Designing a minibinder against a DUF7678 domain-containing protein

This site on the DUF7678 domain-containing protein poses two chemical problems at once. A strand offers backbone groups that need precisely aligned hydrogen-bond partners, while a neighbouring helix mixes hydrophobic side chains with polar ones that are costly to bury unpaired.

Target sequence: MWHEGTIGIPKGDKYTIAHYWVKAYEEGSEYGINNGRISKLTIKIAGKITANYDRGWDIEPAEDDEATQIAYCILLQNYN

Starting binder, 94 residues: MIKVSYKLLKEMKLKENITLYVSYLNINGKERLAVRITEKLKEDEDKVKEVYLLFPYPVGDEIDLKKLKELTIPYGGEEAWEELEEFLKELENQ

A model of the two together, with the target as the first chain:
């Protein structure tokens, strides 16, 4: 099942908006993130793709990208 | 590795295909209030539209309640917003 939406992440007195697309199955597999249910994941912030997984990482969330890391963790909790 | 946990606080069915959730979300020791609206687009499609907003918790300072209202009204009307606002005020007074 595809899940598509936005996550508003507070940053100071403003919000960073992360757009996401996630495909998750009912069961985890070797193709999912951490053997989980998510087989495809894209995070886009300010027009730039900051994470992209398609049965393997193409663009891994950068360790110093707090907004992408928060969005990624929420998506893992909800769908993986 | 970022560590996340959450606790569901309230579930509001706004329409047959639209539900609003309020949760605590703890991200690496920092607690936040999260509002999520889920809209199922079609029964025979593998697609659900979701919108999240994250807020500092407790509610009261620096929260863009206007933005939350603007998110809520198209999905559940003024009645849904009033119920949500009342719930948020109760949380703040605890």
């Amino acid at each position: 099942m595809w899940h598509e939406g936005t996550i508003g992440i507070p940053k100071g007195d403003k919000y960073t908006i992360a757009h996401y697309w996630v495909k998750a199955y009912e069961e985890g597999s070797e193709y999912g993130i951490n053997n989980g249910r998510i087989s495809k994941l894209t995070i886009k912030i300010a027009g730039k793709i900051t994470a992209n997984y398609d049965r393997g990482w193409d663009i891994e969330p950068a360790e110093d990208d707090e907004a992408t890391q928060i969005a990624y963790c929420i998506l893992l909790q909800n769908y993986n | 590795m970022i560590k996340v946990s959450y606790k569901l606080l309230k579930e509001m069915k706004l329409k047959e295909n639209i539900t609003l959730y309020v949760s605590y979300l703890n991200i690496n020791g920092k607690e936040r209030l999260a509002v999520r609206i889920t809209e199922k687009l079609k029964e025979d499609e593998d697609k659900v539209k979701e919108v999240y907003l994250l807020f500092p918790y407790p509610v009261g300072d620096e929260i863009d309640l206007k933005k939350l209202k603007e998110l809520t009204i198209p999905y559940g009307g003024e009645e849904a917003w009033e119920e949500l606002e009342e719930f948020l005020k109760e949380l703040e007074n605890q």

The structures and binding effects described here may be plausible, but all are computed rather than measured. Each trial makes substitutions in the best binder so far, called the parent, and is compared with it.

Trial 1. Problem: Binder loop residue D46 rests against target M1 and forms a backbone hydrogen bond with target W2. What does D46E do? Solution: Predicted binding is improved, and the variant becomes the parent. The binder shifts, E46 makes a backbone hydrogen bond to target Y79, and binder I2 gains target P61 and Y72. The longer side chain may favor this placement, although binder V48 loses its backbone pairing.

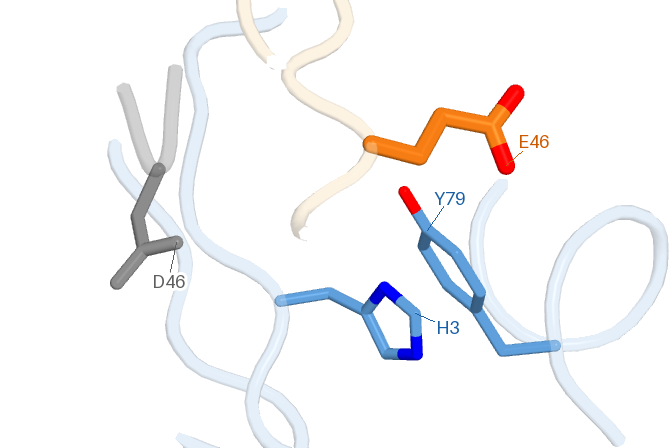
D46E near target H3 and Y79, with the old side chain gray, the new one orange and target residues blue. Each close-up shows one of several predicted models, with close polar atoms joined by dashes; the text follows the consensus of the predictions, so the two can differ.

Trial 2. Problem: V51, in the binder's fourth strand, only grazes target I7 through P10 and Y15. How does V51A fare? Solution: The variant is expected to be a weaker binder. A51 contacts target I7, so the local contacts offer little explanation. Alanine's lower preference for strands may be the cost.

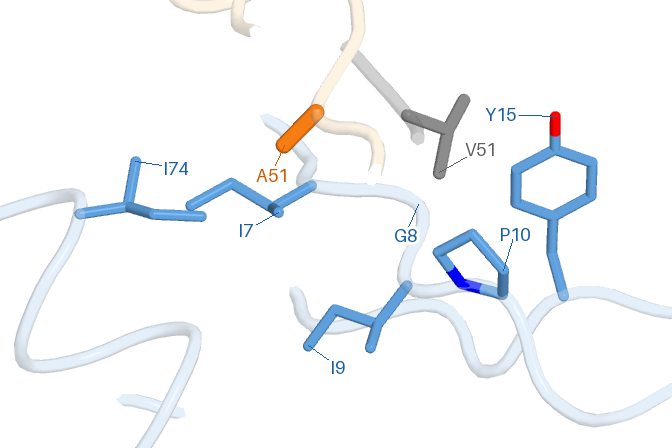
V51A beside target I7 through P10, Y15 and I74.

Trial 3. Problem: Binder loop residue I2 lies against target P61, Q69 and Y72, while fourth-strand E50 skims target T6 and G8. What follows from I2W+E50Y? Solution: Predicted binding is reduced. Binder W2 meets target E66, Q69 and C73, and Y50 hardly reaches the target. Tryptophan may be too large for isoleucine's place, but neither substitution is tested alone.

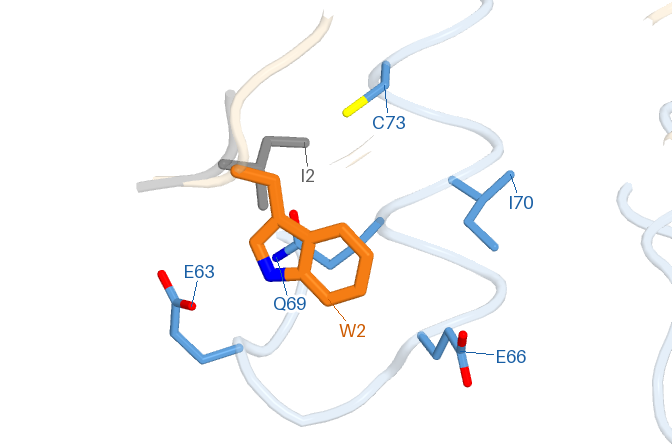
I2W with target E63, E66, Q69, I70 and C73.

Trial 4. Problem: In the binder's second strand, S23 hydrogen-bonds to target Q77 and L25 touches target C73. What is expected of S23M+L25V? Solution: The pair is predicted to be harmful. Neither new residue keeps a steady contact, and the binder moves. Losing the hydroxyl and shortening the leucine could both loosen its hold on the helix.

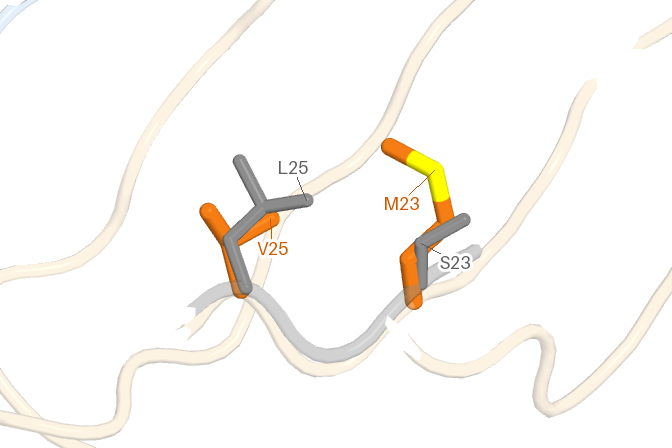
S23M+L25V, with no target residue close enough to draw.

Trial 5. Problem: Neither T38, in the binder's third strand, nor L54, in its fourth, touches the target consistently. Does T38H+L54A matter? Solution: A stronger binder is expected, and both substitutions are carried forward. H38 still makes no steady contact, but the A54 backbone pairs with target G8. A small side chain may let the strands approach, though a contribution from H38 cannot be excluded.

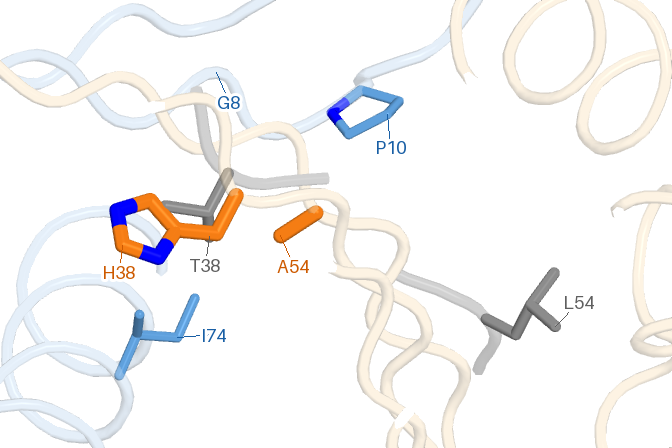
T38H+L54A with target G8, P10 and I74.

Trial 6. Problem: Binder Y6, in the first strand, covers target C73, L76 and Q77 and hydrogen-bonds to the L76 backbone. Second-strand I27 contacts target Q69, I70 and C73. How does Y6H+I27W compare? Solution: Predicted binding is greatly reduced. The binder shifts, H6 only brushes target Q77 and N78, and W27 retains just target I70. Both replacements probably fit the helix less closely.

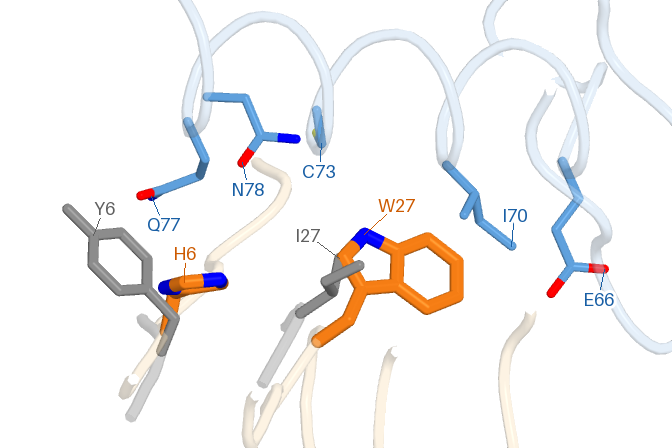
Y6H+I27W near target E66, I70, C73, Q77 and N78.

Trial 7. Problem: Binder I2 touches target P61, Q69 and Y72. Fourth-strand V48 contacts target M1 and pairs with the backbone of target W2 and E4. What does I2W+V48L do? Solution: This is expected to be a much weaker binder. The tryptophan again sits by target E66, Q69 and C73, while L48 touches target H3 and loses the pairing. Disruption at either site could be responsible.

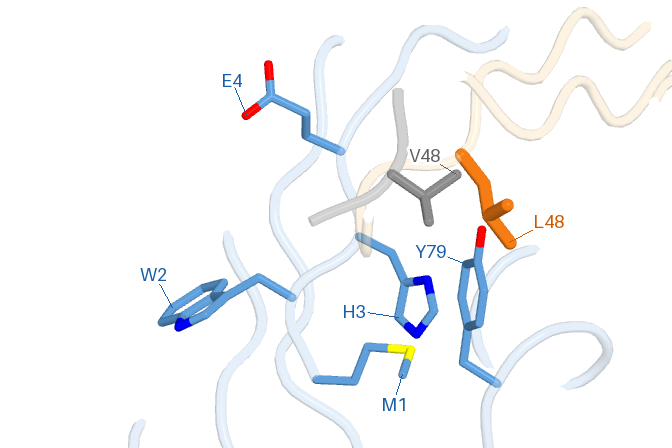
V48L beside target M1 through E4 and Y79.

Trial 8. Problem: Binder A54 shares a backbone hydrogen bond with target G8. What happens with A54W? Solution: The substitution is predicted to be very harmful. The bond disappears, W54 merely grazes target Y15, and the binder is displaced. The indole ring seems too bulky for close strand pairing here.

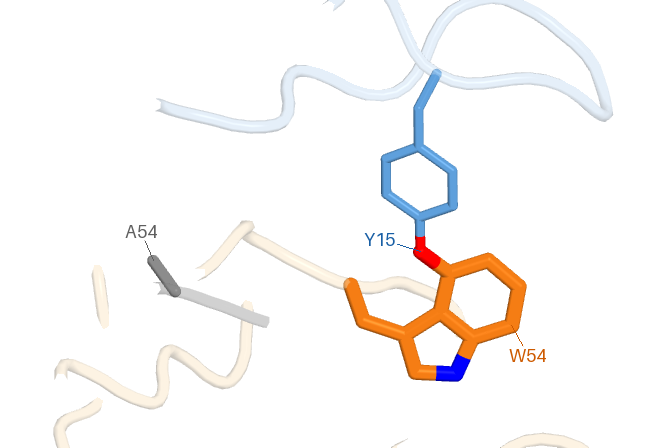
A54W near target Y15.

Trial 9. Problem: Binder L53, in the fourth strand, lies against target G8 and Y15. What is the effect of L53E? Solution: Predicted binding is essentially unchanged, and the parent stays. E53 contacts target P10, and binder Y52 gains target I9, I70 and I74. These gains may offset losses elsewhere, including binder R32's packing against target E66.

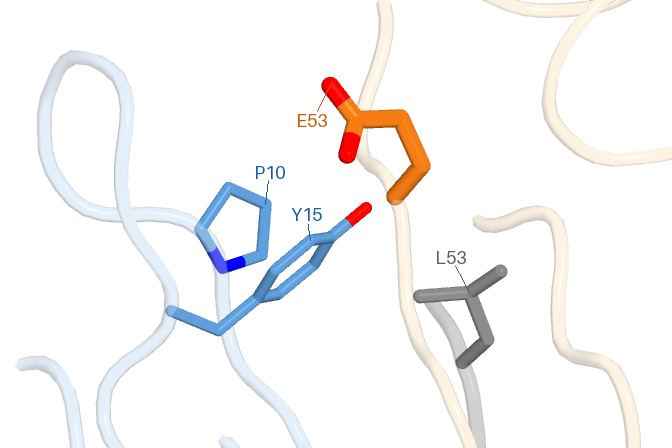
L53E with target P10 and Y15.

Trial 10. Problem: Binder Y6 sits on target C73, L76 and Q77, and K67, in the binder's first helix, hydrogen-bonds to the backbone of target G12. How does Y6W+K67F fare? Solution: Predicted binding is sharply reduced. No reliable arrangement of the complex emerges, so new contacts cannot be assigned. Losing the hydrogen bonds of the tyrosine and lysine side chains is one possible cause.

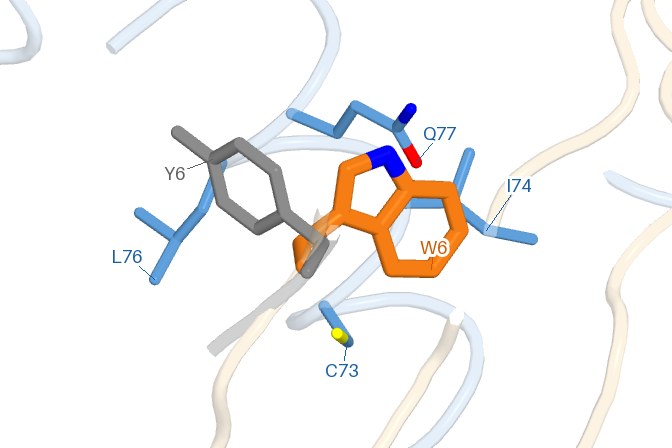
Y6W laid onto the parent's pose, with target C73, I74, L76 and Q77.

Trial 11. Problem: Binder R32, in the third strand, contacts target E66 and I70 and forms a salt bridge with E66. What does R32M do? Solution: A much weaker binder is expected. M32 has no lasting contact, and the binder shifts. Methionine is long but uncharged, which suggests that the salt bridge helps position the binder.

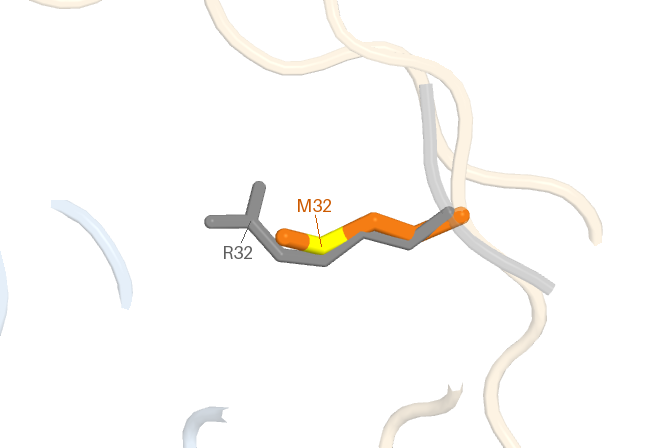
R32M, with no target residue close enough to draw.

Trial 12. Problem: Binder Y6 engages target C73, L76 and Q77, while binder V48 engages target M1, W2 and E4. What follows from Y6R+V48T? Solution: Together they are predicted to be very harmful. In a shifted complex, R6 hydrogen-bonds to target N78 and T48 keeps only the backbone bond with target E4. The polar replacements apparently fail to make up for lost packing, though their shares are unknown.

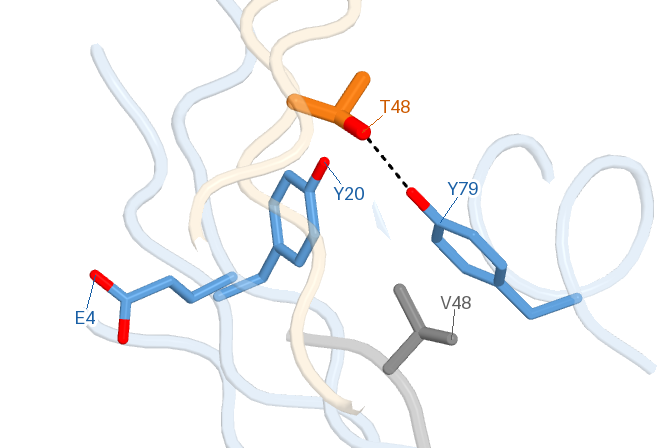
V48T near target E4, Y20 and Y79.

Trial 13. Problem: Binder S23 hydrogen-bonds to target Q77, and binder K67 to the backbone of target G12. What is expected of S23Y+K67D? Solution: Predicted binding is greatly reduced. Both positions lose steady contact, and the binder moves. Tyrosine may not fit where serine does, and aspartate cannot replace lysine as a hydrogen-bond donor. Either could matter.

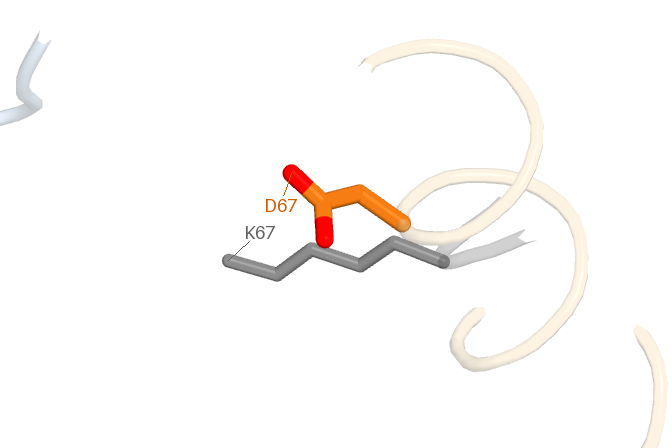
K67D, with no target residue close enough to draw.

Trial 14. Problem: Binder I2 nestles among target P61, Q69 and Y72. How does I2T compare? Solution: The substitution is predicted to be harmless, without displacing the parent. T2 still touches target Q69 and Y72 and hydrogen-bonds to Q69 and the P61 backbone. This compact, branched residue seems to trade some hydrophobic contact for polar bonds.

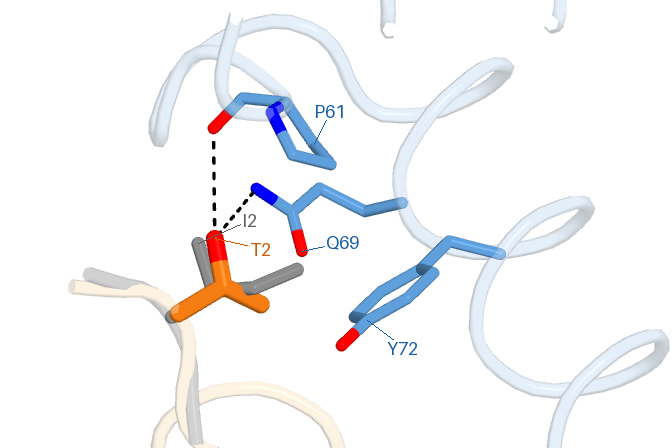
I2T among target P61, Q69 and Y72.

Trial 15. Problem: Binder Y52, in the fourth strand, pairs with target T6 and G8, contacts I7, Y20 and N78, and hydrogen-bonds to N78 and Y79. Binder A54 pairs with target G8. What does Y52T+A54T do? Solution: The variant is expected to bind more weakly. Backbone pairing survives and T54 adds a bond to target G8, but the binder shifts and T52 packs against target I7 alone. The missing ring, extra bulk at position 54, or both may be responsible.

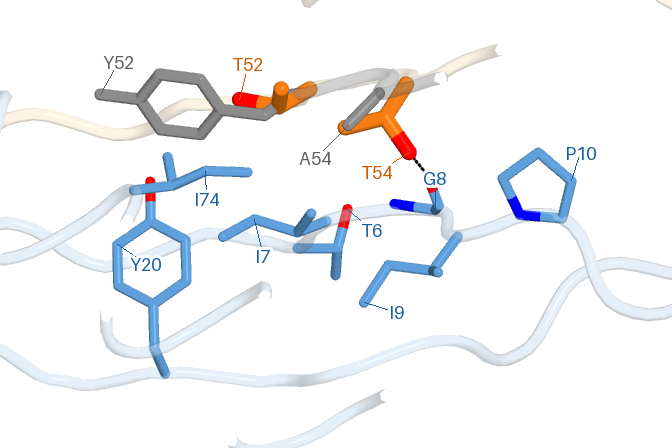
Y52T+A54T with target T6 through P10, Y20 and I74.

Trial 16. Problem: The only steady contact of binder A54 is its backbone bond with target G8. What happens with A54I? Solution: Predicted binding is markedly reduced. I54 keeps that bond and adds target I7, P10 and Y15, yet the binder shifts and its I2 leaves target P61 and Y72. Accommodating a larger residue here probably spoils the fit elsewhere.

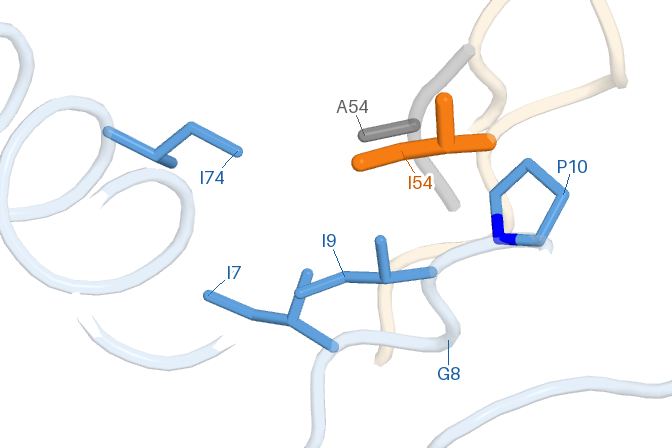
A54I beside target I7 through P10 and I74.

Trial 17. Problem: Binder R36, in the third strand, touches target I74 and hydrogen-bonds to Q77 and N78. Binder E46 now pairs with the backbone of target W2. How does R36V+E46D fare? Solution: A much stronger binder is expected, and it becomes the parent. V36 makes no steady contact, and D46 keeps the pairing. Binder Y21 now bonds to target N78, and binder Y52 reaches target I74. Removing arginine may free room for these tyrosines. Since D46E is favored in trial 1, its reversal may depend on context or simply accompany a useful R36V.

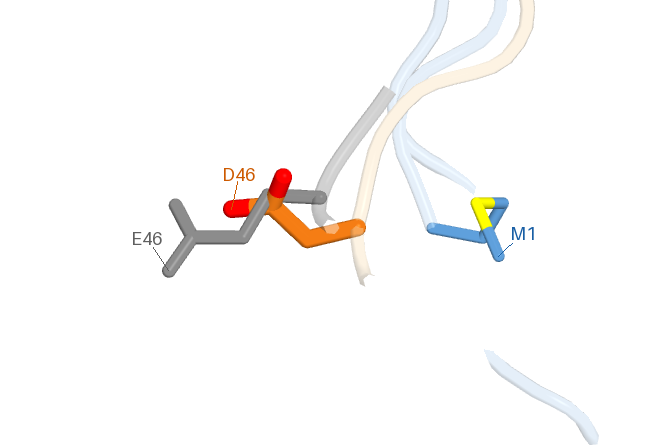
E46D near target M1.

Trial 18. Problem: Binder E50 pairs with the backbone of target E4 and T6 and hydrogen-bonds to target Y20 and Y79. Binder K67 now only brushes target Y15. What follows from E50W+K67G? Solution: Predicted binding is about unchanged, so the parent is kept. W50 preserves the pairing and bonds to target H3 and Y79, while G67 has no steady contact. The backbone at position 50 may matter more than its side chain.

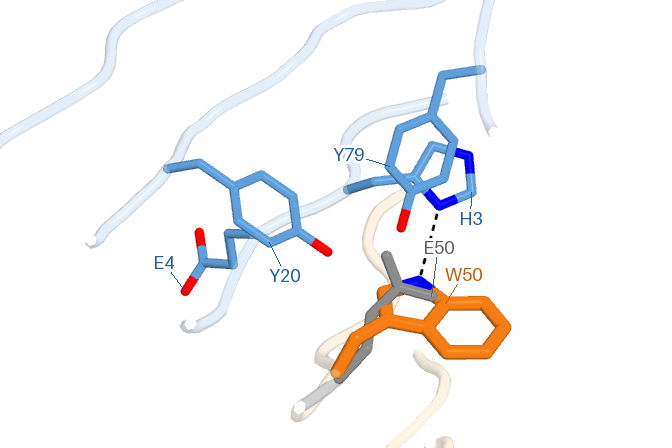
E50W with target H3, E4, Y20 and Y79.

Trial 19. Problem: Binder L25 touches target C73, and binder A54 pairs with target G8. What does L25Y+A54L do? Solution: The combination is predicted to be harmful. Both old contacts persist, Y25 adds target I74 and Q77, and L54 adds target I9, I70 and I74, but binder L53 loses target Y15. Crowding at position 54 would fit the other trials, although L25Y may contribute.

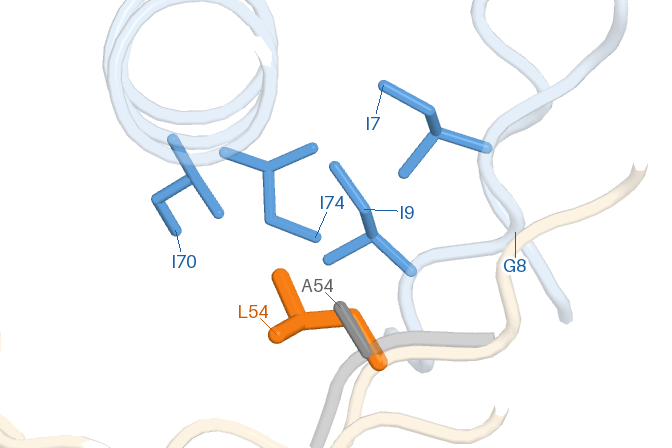
A54L beside target I7, G8, I9, I70 and I74.

The best design overall comes from trial 17. It differs from the start by R36V+T38H+L54A, with position 46 back at aspartate, and its predicted binding is greatly improved.

Final sequence: MIKVSYKLLKEMKLKENITLYVSYLNINGKERLAVVIHEKLKEDEDKVKEVYLAFPYPVGDEIDLKKLKELTIPYGGEEAWEELEEFLKELENQ

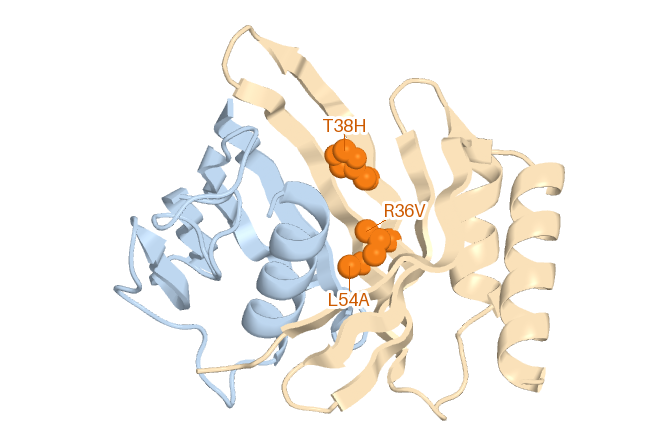
The final complex, with the target pale blue, the binder pale orange and side chains that differ from the start as orange spheres.

The predictions favor a binder that pairs with the target's strand while covering its helix. Binder positions 46, 48, 50, 52 and 54 supply backbone bonds to target W2, E4, T6 and G8. Along this stretch, the favored design has valine at 48, tyrosine at 52 reaching toward the helix, and, most clearly, a small alanine at 54.

Against the helix, the predictions favor a compact isoleucine or threonine at binder position 2 and arginine at 32, opposite target E66. Binder Y6, a small hydrogen-bonding S23 and aliphatic L25 and I27 also appear worth keeping, as does valine in place of arginine at 36, though that evidence comes from paired substitutions. Positions 50 and 53 appear more tolerant. The changes to avoid are added bulk at 54, loss of the charge at 32 and probably tryptophan at 2. Extra local contacts do not ensure better predicted binding, especially when they move the rest of the binder.